The starting design is an 88-residue helical minibinder modelled against an HdeA/HdeB family protein from Albimonas. Its first and third helices lie across a largely helical surface of the target.

Target sequence: MKRAIAMMTGALLALPAAAQAQSDAQDDMAAKVRSLALAIGNAYACTPEDGRTTFKEEAHHLFDLIVQDVGSDLAFLYATGVGYGSAVEASEIDCPAMLEQWEGIRTDYDLKAEE

Starting binder: MSEKRKERVENFELLFSLEKKVRKALKKGDKEKAEEVLEEFVKEYPKAFELYVKSFEKAKDFLYKFYSKFKEYFEVFEKVVEKVKKKQ

Here is the predicted structure of the unmutated complex.
Amino acid sequence: MKRAIAMMTGALLALPAAAQAQSDAQDDMAAKVRSLALAIGNAYACTPEDGRTTFKEEAHHLFDLIVQDVGSDLAFLYATGVGYGSAVEASEIDCPAMLEQWEGIRTDYDLKAEE
Amino acid sequence: MSEKRKERVENFELLFSLEKKVRKALKKGDKEKAEEVLEEFVKEYPKAFELYVKSFEKAKDFLYKFYSKFKEYFEVFEKVVEKVKKKQ
Repeated sequence: MKRAIAMMTGALLALPAAAQAQSDAQDDMAAKVRSLALAIGNAYACTPEDGRTTFKEEAHHLFDLIVQDVGSDLAFLYATGVGYGSAVEASEIDCPAMLEQWEGIRTDYDLKAEE
Repeated sequence: MSEKRKERVENFELLFSLEKKVRKALKKGDKEKAEEVLEEFVKEYPKAFELYVKSFEKAKDFLYKFYSKFKEYFEVFEKVVEKVKKKQ
């Protein structure tokens, strides 16, 4: 758990110390959060009904980590991006690819098995 | 397929831009400006706004803390949605 939080913070906020362009760094981080959130939303739309409760718990866990370690602005973007991605029809989504991507996210951020 | 995906990306970029403007106004305590920004968006991009409403409803369903954390945004947003419905 603590390592997943540090990895998320490090991955989302690991910026070159030599380039202190705060607005550029914010834009890069926002693009990453947007992409992540849309993929998670798509993966939810591909998730069978019996897996959706667990999915929501893990997506919410990630929201809490973003609020804690990255900040409210990016947590807002994450939440709306997940909402937007989940409203896409499953027939328009590459579901195998999105579910695989979600599995990688679950592992990278240690979202599985509530602690 | 790729054309529909491009449209979805473009619509989300519009919503992201809108969100930044509304949140900027709310951080300054200017609820009237926040409402004005939303109302102007509704007039210019009514289909994108419909997607935004749907997006918010999904996000509330997913992330119960989203609503409570961003209550001011939801208050302004819901007020504009009600105004749009009354203009039927």

Structures and effects alike are computed, by comparing predicted interfaces, and none is measured. Target residues are labelled as such, and all others belong to the binder. The parent sequence is the best design so far.

Round 1 makes Lys4→Gln and Tyr64→Phe. Lys4 forms a salt bridge with target Glu92, and Tyr64 grazes target His60. In the model, the pair seems not to matter for binding. Gln4 keeps only faint contact and Phe64 has no stable partner, suggesting that the bridge is dispensable.

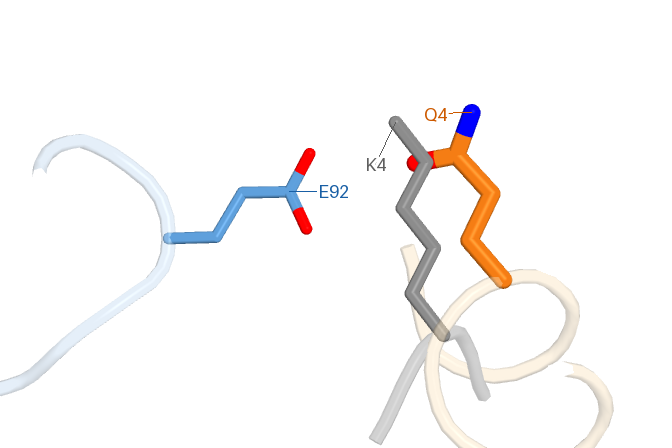
Lys4→Gln beside target Glu92, with the old side chain gray, the new one orange and target residues blue. The close-ups each come from a single predicted structure, whose polar contacts are dashed; the discussion ignores those that don't recur across predictions.

Round 2 pairs Ser17→Ala, off the interface, with Phe70→Tyr, whose ring rests on target Phe63, Ser72 and Phe76. The prediction is a probable wash. Tyr70 preserves this packing and hydrogen-bonds to the backbone of target Ser72 and Phe76, without evident benefit.

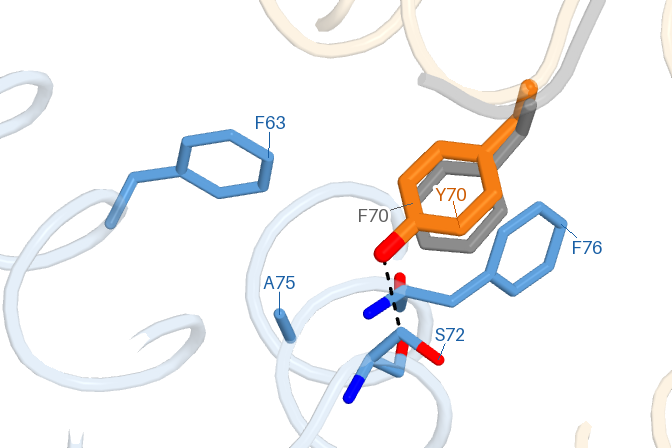
Phe70→Tyr with target Phe63, Ser72 and Phe76.

Round 3 introduces Glu13→Trp and Ala59→Met. Glu13 forms a salt bridge with target Arg34, and Ala59 lightly contacts target Ala79 and Gly83. The mutations are expected to lower affinity sharply. No reliable pose emerges, so the lost charge and crowding at position 59 are only candidate causes.

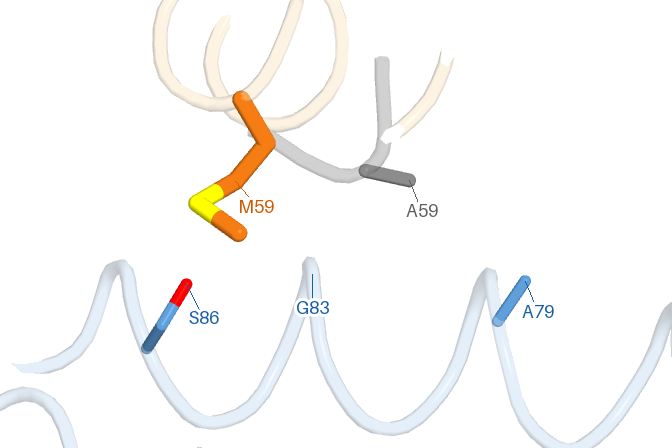
Ala59→Met laid onto the parent's pose, near target Ala79, Gly83 and Ser86.

Round 4 tests Phe62→Tyr and Tyr64→Asp. Phe62 nestles among target Tyr44, Phe55, Lys56, Ala59 and Val82, while Tyr64 is peripheral. The predicted effect on binding is null. Tyr62 trades some packing for hydrogen bonds to the backbone of target Val82 and Gly83, perhaps an even exchange. Asp64 finds no lasting contact.

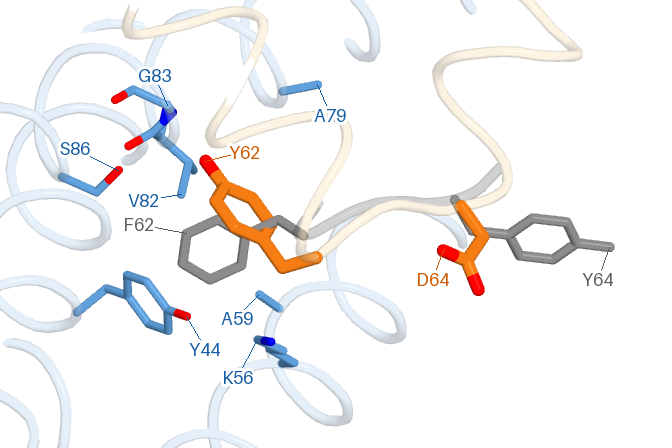
Phe62→Tyr and Tyr64→Asp, with target Tyr44, Lys56, Val82 and Gly83.

Round 5 combines Phe62→Ile, in the same pocket, with Leu63→Ser, where leucine contacts target His60, Tyr78 and Ala79. Modelled binding is on par with that of the parent sequence. Ile62 still reaches target Tyr44 and Val82 and gains a backbone hydrogen bond to target His60, but Ser63 makes little contact. This patch apparently tolerates smaller side chains.

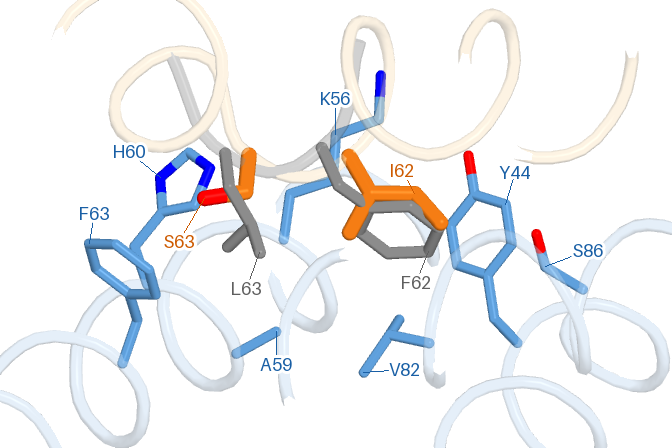
Phe62→Ile and Leu63→Ser, with target Tyr44, His60, Phe63 and Val82.

Round 6 makes Lys58→Arg and Phe66→Tyr. Lys58 touches target Ala87, and Phe66 lies on target Phe76, Ala79 and Thr80. Computed binding is essentially unaltered. Arg58 adds hydrogen bonds to target Ser86, while Tyr66 moves to target Phe63 and Val67 and hydrogen-bonds to target Asp64. The new contacts may merely replace those surrendered.

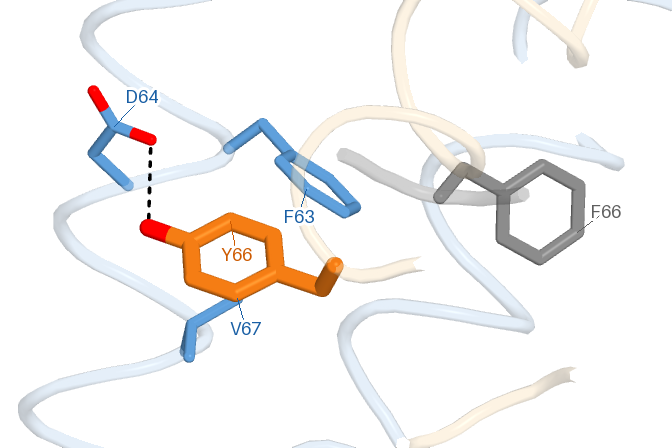
Phe66→Tyr with target Phe63, Asp64 and Val67, the old binder laid onto the new pose.

Round 7 tests Glu19→Ala and Tyr73→Phe. Both original residues contact target Phe76, and Glu19 also hydrogen-bonds to target Thr80. The pair seems to make no difference to predicted binding. Both replacements still touch target Phe76, so the lost hydrogen bond is probably expendable.

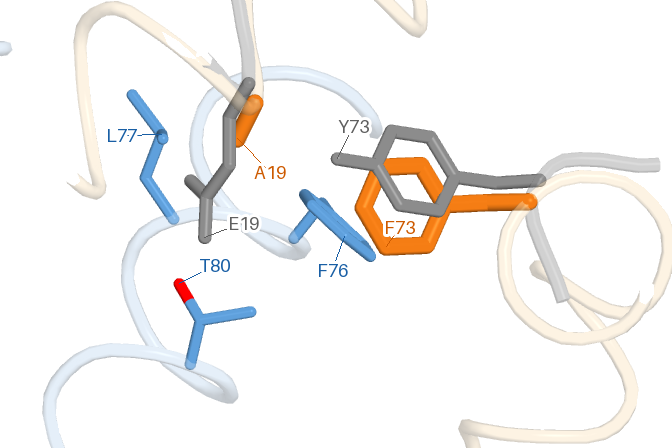
Glu19→Ala and Tyr73→Phe, with target Phe76, Leu77 and Thr80.

Round 8 joins Ser55→Ala, against target Tyr84, to Phe66→Tyr, again starting from target Phe76, Ala79 and Thr80. The model indicates a probable wash. Ala55 keeps serine's contact, and Tyr66 once more turns toward target Phe63 and Asp64, apparently an equivalent placement.

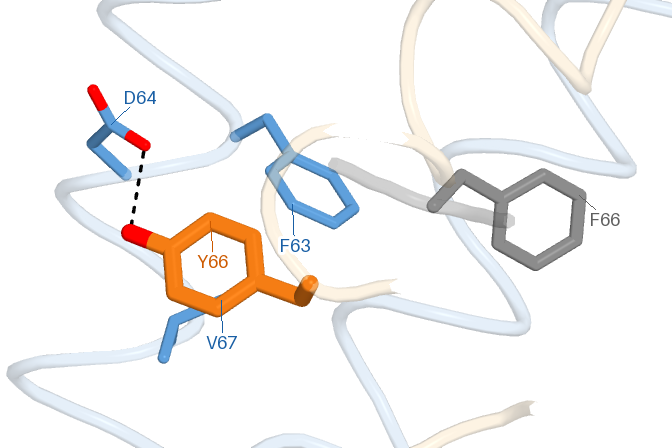
Phe66→Tyr near target Phe63, Asp64 and Val67, with the old binder superposed on the new pose.

Round 9 makes Lys4→His, Phe12→Tyr, Asp61→Phe and Phe66→Leu. Lys4 and Asp61 form salt bridges with target Glu92 and Lys56, respectively. Phe12 sits among target Arg34, Leu38, Leu77, Gly81 and Tyr84, and Phe66 is placed as before. The set is expected to leave affinity intact. Both bridges vanish, Phe61 leans on target Lys56, Leu66 meets target Phe63, and Tyr12 hydrogen-bonds to the backbone of target Arg34. Either the bridges contribute little or the new contacts compensate.

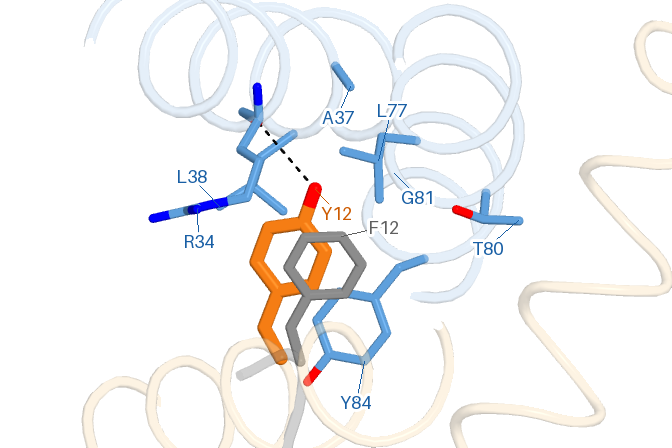
Phe12→Tyr with target Arg34, Leu38, Gly81 and Tyr84.

Round 10 introduces Glu13→Asp, at the bridge to target Arg34, and Phe70→Gln, beside target Phe63, Ser72 and Phe76. The predicted effect is unfavorable, and the pose is uncertain. Aspartate may be too short for the bridge, or glutamine a poor substitute for a ring between aromatic neighbors.

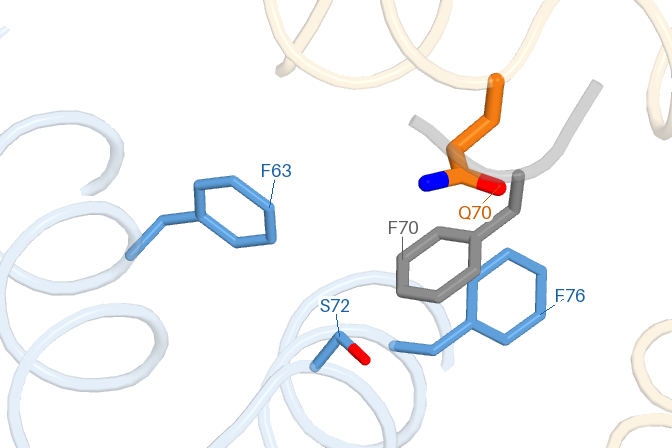
Phe70→Gln with target Phe63, Ser72 and Phe76.

Round 11 tests Arg8→Phe and Glu19→Asn. Arg8 pairs with target Glu92, touches target Val88 and hydrogen-bonds to the backbone of target Tyr84. Glu19 contacts target Phe76 and Thr80. Predicted binding is stronger than the parent's, and both mutations are carried forward. The pose shifts, with Phe8 settling on target Leu38, Gly85 and Val88, and Arg5 reaching target Asn42 and Ile93. Asn19 retains only target Phe76. Burying a ring on this nonpolar patch is a plausible cause, though neither mutation is isolated.

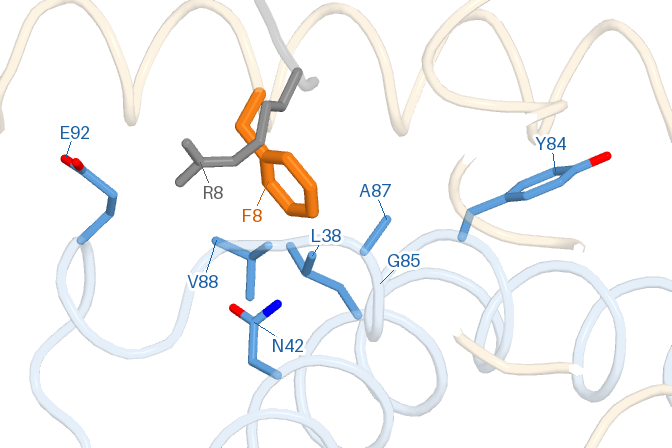
Arg8→Phe with target Leu38, Gly85, Val88 and Glu92.

Round 12 makes Phe16→Met and Asn19→Ala. Phe16 now covers target Val33, Arg34 and Leu77, while Asn19 touches target Phe76. Computed binding is much weaker. The binder shifts, Met16 contacts target Leu77 and Thr80, and Ala19 disengages. Because alanine at position 19 was tolerated in round 7, losing the ring is the likelier cause, although the parent differs.

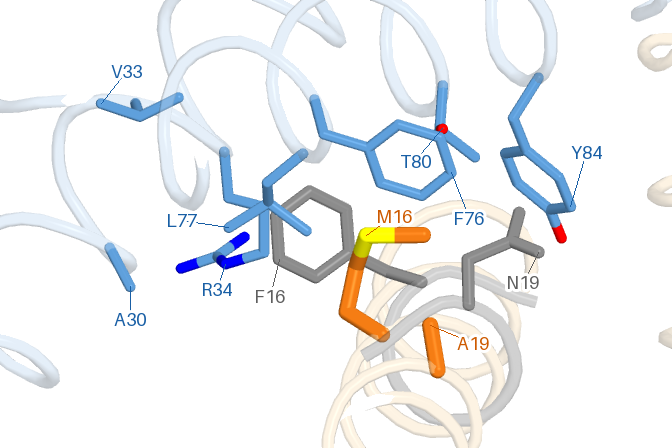
Phe16→Met and Asn19→Ala, with target Val33, Arg34, Phe76 and Leu77.

Round 13 combines Leu15→Val, Arg23→Gln, Lys65→Arg and Phe66→Tyr. Leu15 touches target Tyr84, and Arg23 engages target Ser72, Asp73 and Phe76. Lys65 currently lacks a stable partner, and Phe66 contacts target His60, Phe63 and Ala79. The set seems to help predicted binding and becomes the parent sequence. Val15 stays on target Tyr84, and Gln23 swaps a salt bridge for a hydrogen bond to the backbone of target Asp73. Arg65 and Tyr66 both engage target Asp64, by salt bridge and hydrogen bond respectively. They may cooperate, but Tyr66 brought no gain in earlier combinations and the credit cannot be divided.

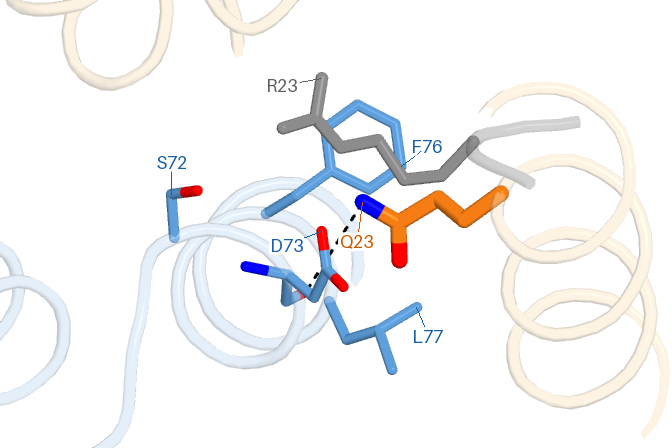
Arg23→Gln with target Ser72, Asp73 and Phe76.

Round 14 introduces Glu13→Ala and Ala59→Lys. Glu13 now only brushes target Arg34, and Ala59 rests against target Thr80. The prediction is a probable impairment, and a large one, with no dependable pose. As in round 3, a long side chain at position 59 may not fit, though Glu13 again changes alongside it.

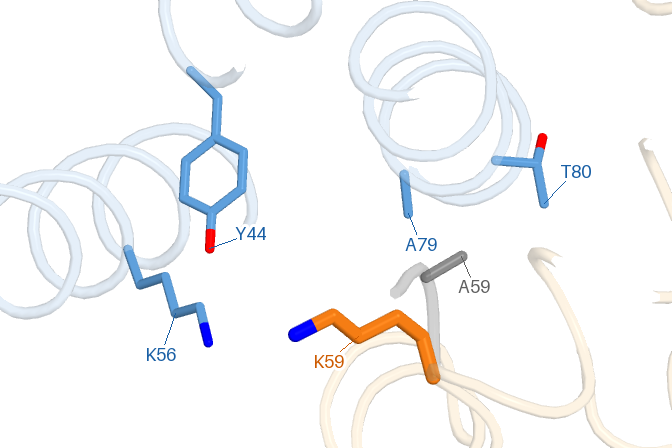
Ala59→Lys laid onto the parent's pose, near target Lys56, Ala79 and Thr80.

Round 15 tests Glu13→Gln, near target Arg34, and Phe70→Tyr, on target Phe63, Ser72 and Phe76. The pair is expected to lower affinity. Gln13 remains marginal, while Tyr70 keeps its aromatic neighbors and hydrogen-bonds to the backbone of target Ser72. Tyr70 was tolerated in round 2, which points to position 13, although the contacts do not explain the loss.

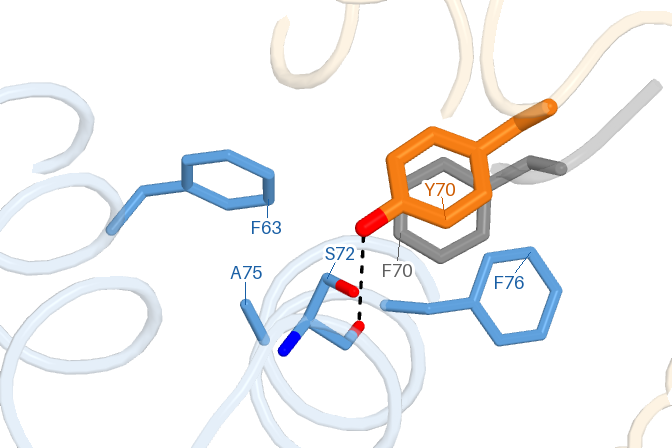
Phe70→Tyr beside target Phe63, Ser72 and Phe76.

Round 16 makes Phe12→Trp and Leu51→Ala. Phe12 contacts target Arg34, Leu38, Gly81 and Tyr84, and Leu51 touches target Tyr84 and Ala87. The predicted effect is favorable, and both are kept. Trp12 retains the ring's partners, adds target Thr80 and hydrogen-bonds to the backbone of target Arg34. Ala51 and Val15 largely withdraw from target Tyr84. Tyrosine made a similar bond in round 9 without a net gain, so fuller packing may matter more, possibly helped by the room Ala51 leaves.

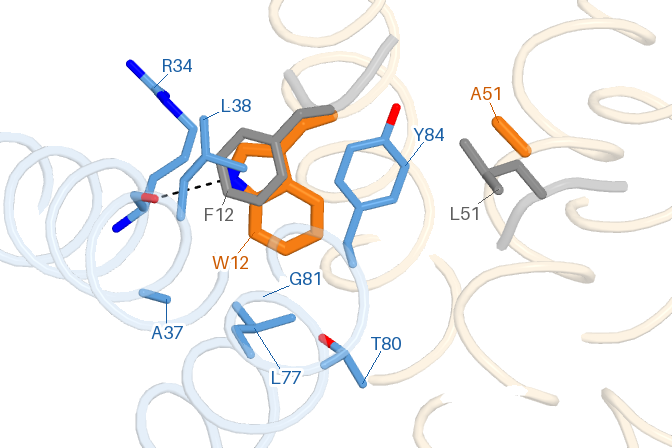
Phe12→Trp and Leu51→Ala, with target Arg34, Leu38, Thr80, Gly81 and Tyr84.

This variant is the best overall, carrying the mutations of rounds 11, 13 and 16. Its interface is modelled with confidence, and it is predicted to bind far better than the starting design.

Final binder: MSEKRKEFVENWELVFSLNKKVQKALKKGDKEKAEEVLEEFVKEYPKAFEAYVKSFEKAKDFLYRYYSKFKEYFEVFEKVVEKVKKKQ

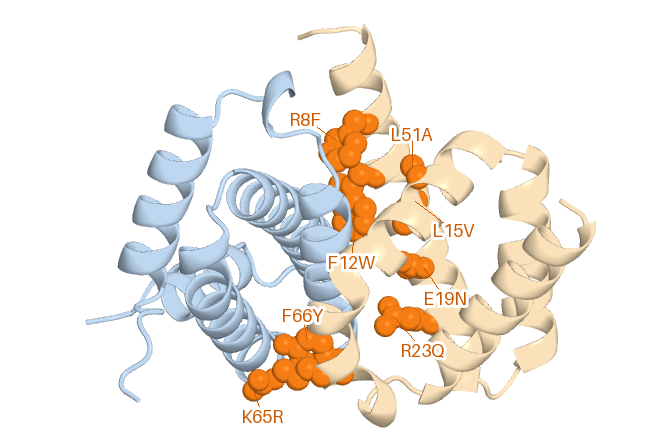
The final complex, with the target pale blue, the binder pale orange and side chains that differ from the start as orange spheres.

The predictions favor a row of aromatic side chains on the first helix: Phe8 on target Leu38, Gly85 and Val88, Trp12 over target Gly81 beside target Tyr84, and Phe16 between target Arg34 and Leu77. They also support a hydrophobic residue at position 62 near target Val82, and a ring at position 70 against target Phe76. Gln23 near target Asp73, with Arg65 and Tyr66 near target His60 and Phe63, is favored only as part of a group, and the bonds to target Asp64 do not persist in the final model. Salt bridges to target Glu92 and Lys56 appear optional. The changes to avoid are replacing Glu13, lengthening Ala59 and removing the ring at position 16 or 70, although each was tested only alongside another mutation.